The binder covered a patch of a capsid protein where helices lay beside strands. The helices contributed proline, histidine and tryptophan side chains, the strands offered phenylalanines, an isoleucine and exposed backbone, and a loop carried a lysine. A helical minibinder of 68 residues met this surface with its second and third helices.

Target sequence: MDFLERLVDEVNSIDRLPIRCEPGYLGEAESFVVYPIPGSRVVNEYYNGVKDQQLNYEFAMKSKIPGNIHNTLWVVQNALEQIESINSNDGSFEFDELIITNKPFINQADSQGWFVFLLDIQAKITTFNKESVKNG

Starting binder sequence: GVEDIDLEELEEILENADEEEFEELHDEMMDKLLEYMESGDMESLQEMMEKQRLNRRYHREYRDRFLN

Modelled complex:
Amino acid sequence: MDFLERLVDEVNSIDRLPIRCEPGYLGEAESFVVYPIPGSRVVNEYYNGVKDQQLNYEFAMKSKIPGNIHNTLWVVQNALEQIESINSNDGSFEFDELIITNKPFINQADSQGWFVFLLDIQAKITTFNKESVKNG
Amino acid sequence: GVEDIDLEELEEILENADEEEFEELHDEMMDKLLEYMESGDMESLQEMMEKQRLNRRYHREYRDRFLN
Repeated sequence: MDFLERLVDEVNSIDRLPIRCEPGYLGEAESFVVYPIPGSRVVNEYYNGVKDQQLNYEFAMKSKIPGNIHNTLWVVQNALEQIESINSNDGSFEFDELIITNKPFINQADSQGWFVFLLDIQAKITTFNKESVKNG
Repeated sequence: GVEDIDLEELEEILENADEEEFEELHDEMMDKLLEYMESGDMESLQEMMEKQRLNRRYHREYRDRFLN
């Protein structure tokens, strides 16, 4: 199921982002990442293993440059608020909607000048198992 | 503004806030946080971060009451 990769592709399609988004966790240097967070759940399960799911993700931006944080996370928030579809490359999911659950907020400011901001989302998707996708 | 409200006053406001008020307070706090980051006012930044945490906590509890 390739939803996170397709979400990252959507974010990286935004013109003039100062930094690329990568799946994973923050490193020691300036970075912009996205990772799953707790609270994801199966909402409905249907005949032949089709499932409606709510998936929770968090974007994190670490930088010493406030303008980079602002020009990345608020631009990403605005693009995500306007998103109408995210298409799977292999038919493993159908996109329903994406909700911003927490607008950008500061998580950390240290004495060395590093700032960490977070942006939280919930994606509602329908997933299909690999057997269903291959046969369907 | 939100910079002039101490944590006790803010908590009182948040106890009665609705979704729109949580979002407005969040936006005001974020504007100040960015201002303090640009100016290097780390003391004000840390104080506003505490207010942001309080707003986020009450907002989450508010949503839990209406979603559950």

Every structure and every effect on binding described here was predicted by computation, not measured. Each mutant was built on the best design so far, called the reference, and compared with it.

## Mutant 1: M49->R

M49, on the binder's third helix, lay against the target's I106 and Q108. Replacing it with arginine was predicted to be very damaging. R49 kept I106 and hydrogen-bonded to the backbone of N107, but left Q108. The new bond may not have repaid the cost of placing a long, charged side chain beside a hydrophobic one.

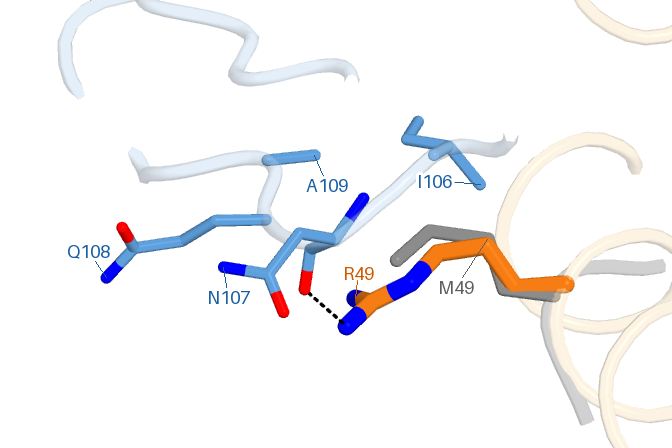
M49->R beside target I106, N107 and Q108, with the old side chain in gray, the new one in orange and the target's residues in blue. These views use one predicted model apiece and draw its polar contacts as dashes; the text counts only contacts that most of the models share.

## Mutant 2: Q52->Y

On the same helix, Q52 rested on the target's F105 and I106 and hydrogen-bonded to the I106 backbone. Tyrosine was predicted to diminish binding sharply. Y52 preserved these interactions, but the binder's H26, L33 and M49 lost their packing against target K103, I106 and Q108, respectively. The ring probably fitted only at its neighbours' expense.

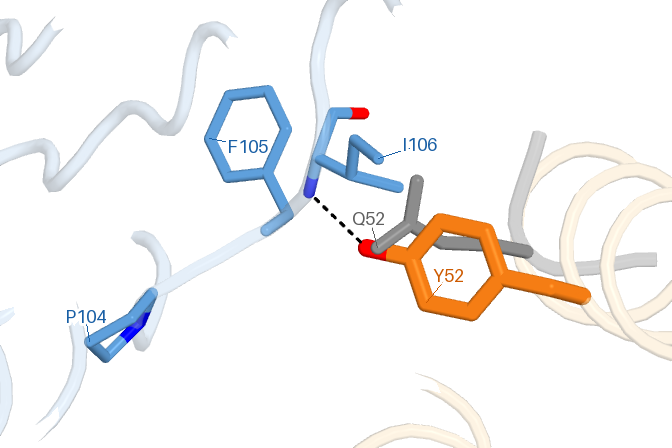
Q52->Y near target P104, F105 and I106.

## Mutant 3: R63->K

R63, late in the third helix, formed a hydrogen bond with the backbone of target T101. The change to lysine was predicted to be harmless, though it brought no gain. K63 only grazed T101, which suggested that this peripheral bond mattered little.

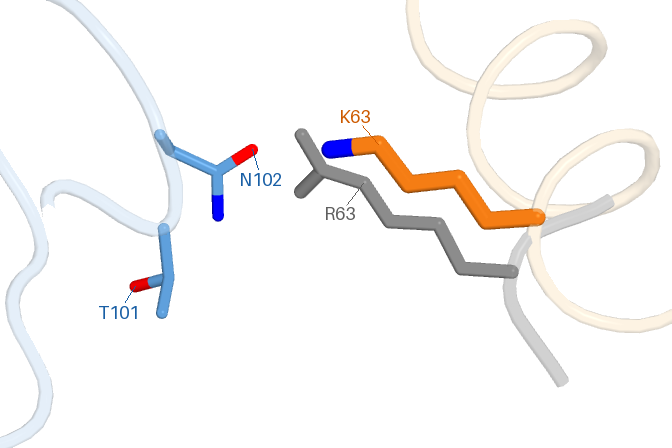
R63->K near target T101 and N102.

## Mutant 4: Q52->K

Lysine replaced the glutamine that sat against target F105 and I106 and bonded to the strand's backbone. The predicted effect was severely harmful. The complex could not be modelled with confidence, so there were no reliable contacts to explain the result.

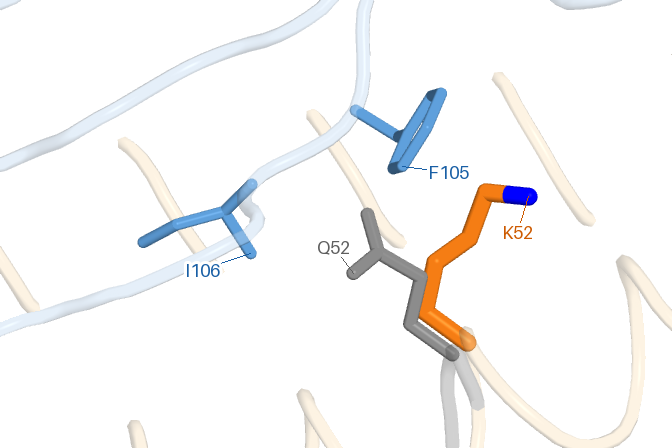
Q52->K with target F105 and I106.

## Mutant 5: R56->E

R56, a turn beyond Q52, lay against the ring of target F105. Glutamate at this position was predicted to be highly damaging. E56 scarcely reached F105. Arginine's long, flat-ended cation suits an aromatic face, and a shorter, negative side chain was probably a poor stand-in.

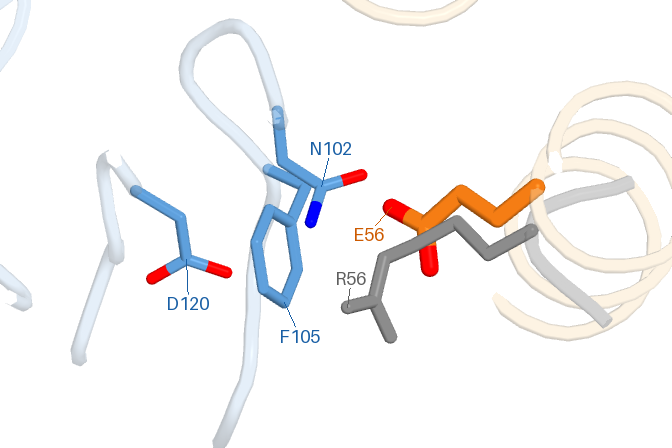
R56->E among target N102, F105 and D120.

## Mutant 6: H26->Y and L33->I

Both substitutions lay on the second helix. H26 touched target K103 and F105 and hydrogen-bonded to the P104 backbone, while L33 touched I106. Together they were predicted to boost binding, and this mutant became the reference.

Y26 kept K103 and the backbone bond but left F105, and I33 stayed on I106, which the binder's L45 now also reached. Meanwhile D27 lost its salt bridge to K103, M30 its contact with F105, and R63 its bond to T101. Closer packing around I106 or a better-placed ring at 26 may have outweighed these losses, but neither substitution was tested alone.

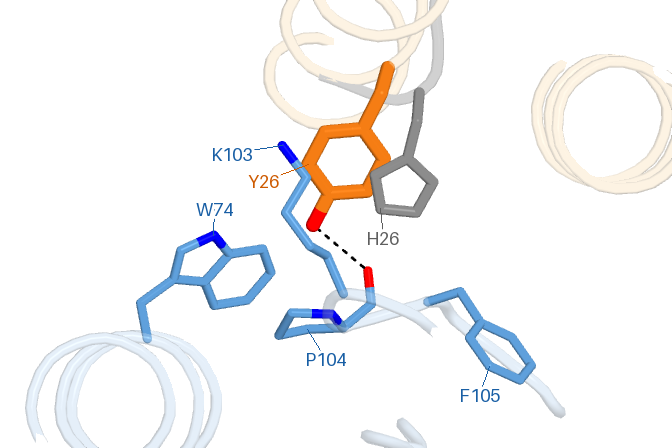
H26->Y beside target W74, K103, P104 and F105.

## Mutant 7: E38->R and R60->Y

E38, at the end of the second helix, touched target P66, whereas R60 on the third had no consistent partner. The pair was predicted to be tolerated without improving on the reference. R38 still touched P66, and Y60 found no lasting contact. Proline probably met the hydrocarbon stem of either side chain at 38, whatever its charge.

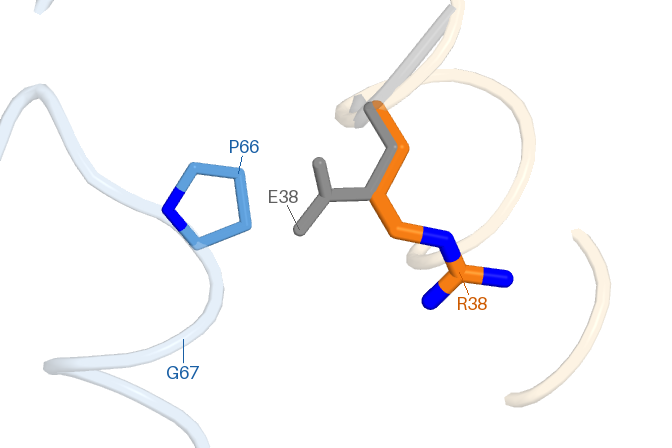
E38->R next to target P66 and G67.

## Mutant 8: M30->I and M49->Q

M30 nestled against target W74 and F117, and M49 against I106 and Q108. Predicted binding was essentially unchanged by the two substitutions, and neither was kept. I30 held W74 but lost F117, and the binder's Y26 gained a hydrogen bond to W74. Q49 touched I106 and bonded to the N107 backbone, much as arginine had. Its neutrality and methionine-like size may explain the milder result, although compensation from I30 could not be excluded.

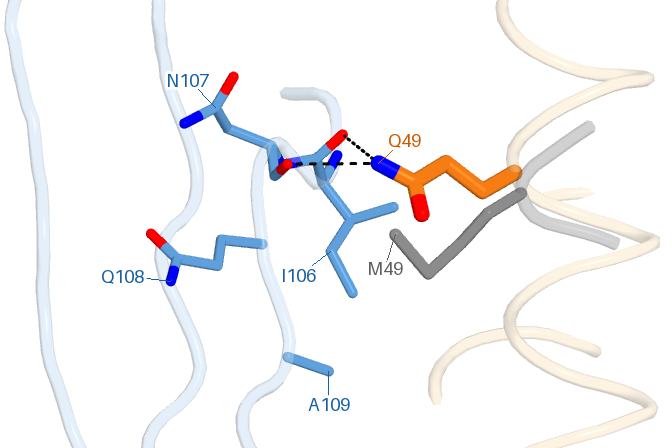
M49->Q beside target I106, N107 and Q108.

## Mutant 9: E23->D and L45->T

E23, on the second helix, formed a salt bridge with target K103, and L45, on the third, lay between I106 and F115. This combination was predicted to be harmful. D23 kept the bridge, but T45 only brushed I106, A109 and F115. Contacts gained elsewhere, including the binder's M42 on target A109, did not make up the difference. The likely cause was that small, polar threonine underfilled a hydrophobic site.

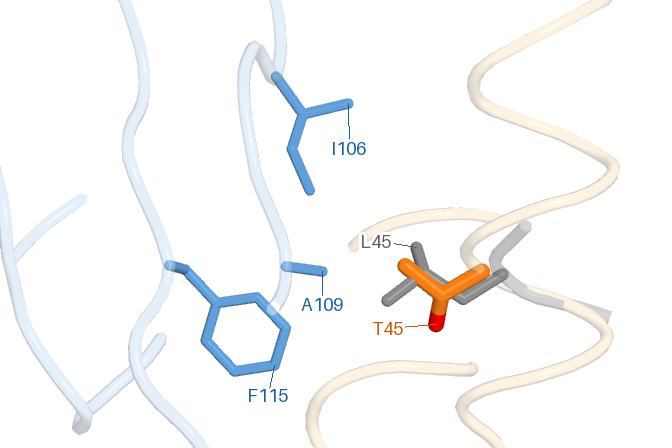
L45->T among target I106, A109 and F115.

## Mutant 10: L45->F and R60->F

Phenylalanine replaced both L45, which touched target I106 and F115, and R60, which had no stable contact. Binding was predicted to fall steeply. F45 added A109 to leucine's partners, F60 remained unengaged, and the binder's R53 bonded to the N107 backbone. However, I33 lost I106 and M49 lost Q108, hinting at crowding by the ring at 45, though F60 could also have contributed.

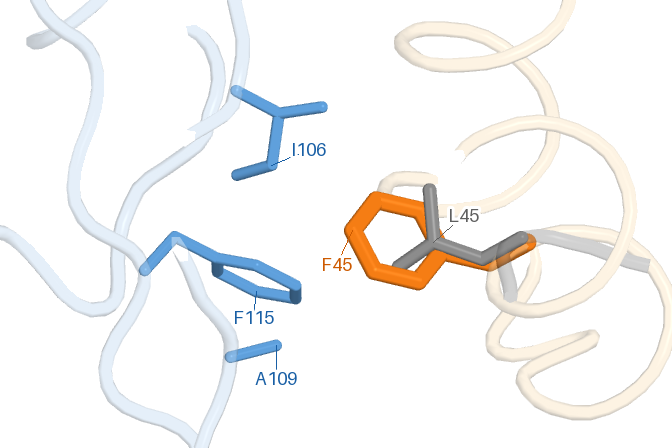
L45->F among target I106, A109 and F115.

## Mutant 11: Y26->F and R56->Y

Y26 lay on target K103 and bonded to the P104 backbone, while R56 leaned on F105. Changing both was predicted to diminish binding. F26 touched K103 and F105 but, having no hydroxyl, lost the bond. Y56 left F105 and only skimmed N102. The binder's D27, M30 and L34 regained contacts, while L45 lost I106 and Q52 lost F105. Either the missing hydroxyl or the missing arginine could have been responsible.

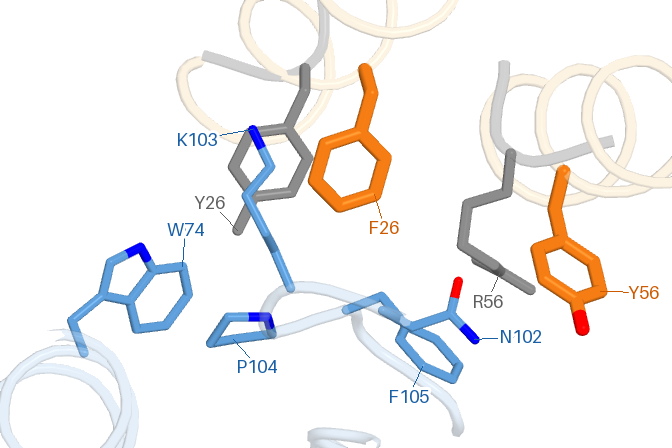
Y26->F and R56->Y with target W74, N102, K103, P104 and F105.

## Mutant 12: E23->D

Here the glutamate paired with target K103 was shortened with no accompanying change. This was predicted to be harmless but no better, so E23 stayed. D23 maintained the salt bridge, presumably because the flexible lysine could reach either acid. The result pointed to L45->T as the main problem in mutant 9.

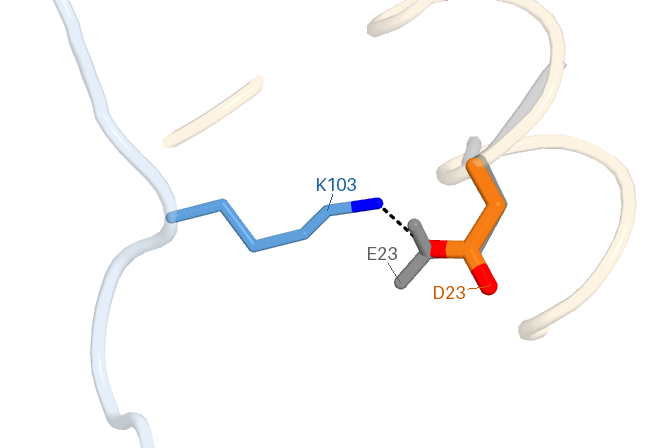
E23->D facing target K103.

## Mutant 13: D27->E and L45->I

In the reference, D27 on the second helix had no lasting target contact, while L45 touched I106 and F115. The two substitutions were predicted to be tolerated, and the reference stood. E27 came just within reach of K103. I45 kept F115 but not I106, while the binder's M42 and M49 picked up A109 and N107, respectively. Isoleucine probably served because it matched leucine in size and hydrophobicity.

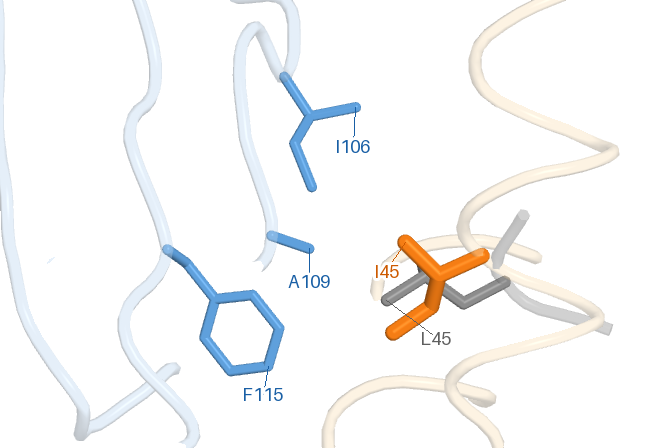
L45->I among target I106, A109 and F115.

## Mutant 14: Q52->I

Q52 in this reference touched target F105 and still bonded to the I106 backbone. Isoleucine was predicted to be strongly damaging. I52 made no such bond and hardly met F105, and a new salt bridge from the binder's R56 to target D120 did not rescue it. A branched, nonpolar side chain probably suited this spot beside the polar backbone poorly.

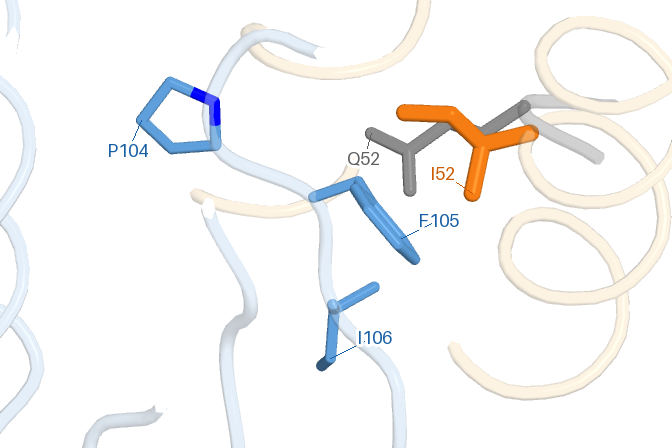
Q52->I near target P104, F105 and I106.

## Mutant 15: L34->F

L34, on the second helix, made only glancing contact with target H70 and F117 in the reference. Phenylalanine was predicted to be advantageous, and the mutant became the new reference. F34 packed against P66, H70, W74 and F117. Its ring apparently filled a hollow between the target's helix and strand that leucine had left partly empty, and as the only substitution it could be credited with the gain.

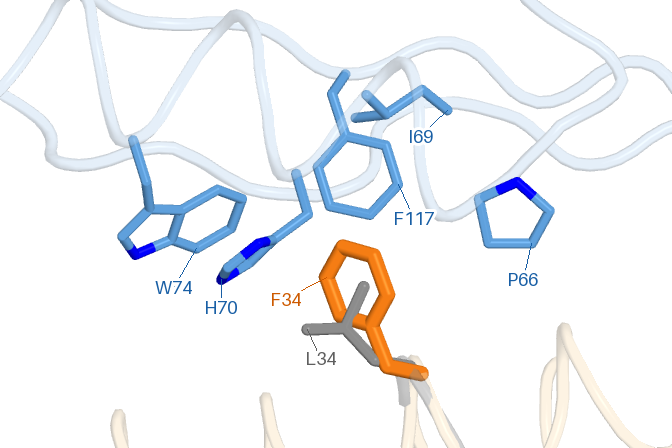
L34->F among target P66, I69, H70, W74 and F117.

## Mutant 16: Q52->E

Glutamate replaced Q52, which still touched target F105 and bonded to the I106 backbone. The prediction was that this would be tolerated, with no gain to carry forward. E52 lost the bond and only grazed F105, and the binder's Q46 lost its bond to the A109 backbone. The contacts did not explain this mild outcome. Since tyrosine had kept the I106 bond and fared badly, a glutamine-like shape may have mattered more than the bond, although the new F34 could also have cushioned the loss.

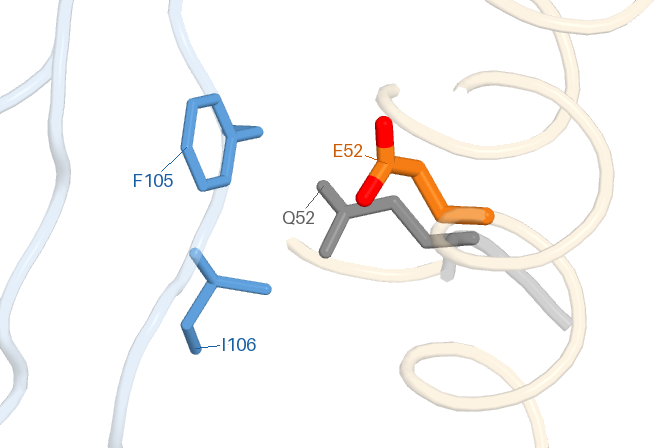
Q52->E with target F105 and I106.

## Mutant 17: L45->F

L45, still against target I106 and F115, was changed to phenylalanine alone. The substitution was predicted to be harmful and was discarded. F45 again added A109, and again I33 lost I106 and M49 lost Q108; Q46 also lost its backbone bond to A109. The repeated pattern supported the inference that the ring crowded an already filled site.

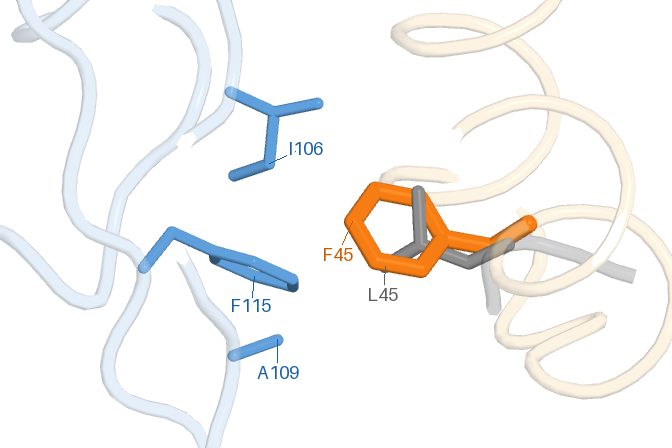
L45->F beside target I106, A109 and F115.

## The resulting design

The best design was mutant 15, carrying H26->Y, L33->I and L34->F. It was predicted to bind far better than the starting binder, with a confidently modelled interface.

Final binder sequence: GVEDIDLEELEEILENADEEEFEELYDEMMDKIFEYMESGDMESLQEMMEKQRLNRRYHREYRDRFLN

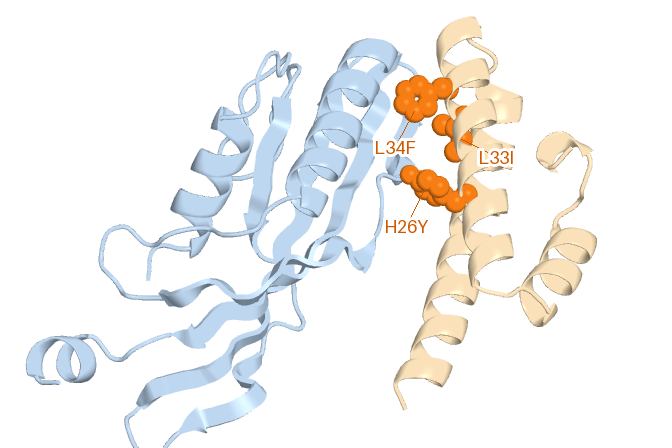
The whole final complex, with the target in pale blue, the binder in pale orange and the side chains that differ from the start as orange spheres.

The predictions favored hydrophobic side chains sized to the available space. At binder position 34, that meant an aromatic ring among target P66, H70, W74 and F117, flanked by M30 and the untested M37. Around target I106 and F115, it meant medium aliphatic residues: isoleucine at 33, adopted together with Y26, and leucine or isoleucine at 45. Position 49 suited methionine, or possibly glutamine.

Near target K103, P104 and F105, the predictions favored an acid at 23, tyrosine at 26, glutamine or glutamate at 52, and arginine at 56. Positions 27, 38 and 63 appeared more forgiving. The choices predicted to be worth avoiding were phenylalanine or threonine at 45, arginine at 49, tyrosine, lysine or isoleucine at 52, glutamate at 56, and F26 combined with Y56.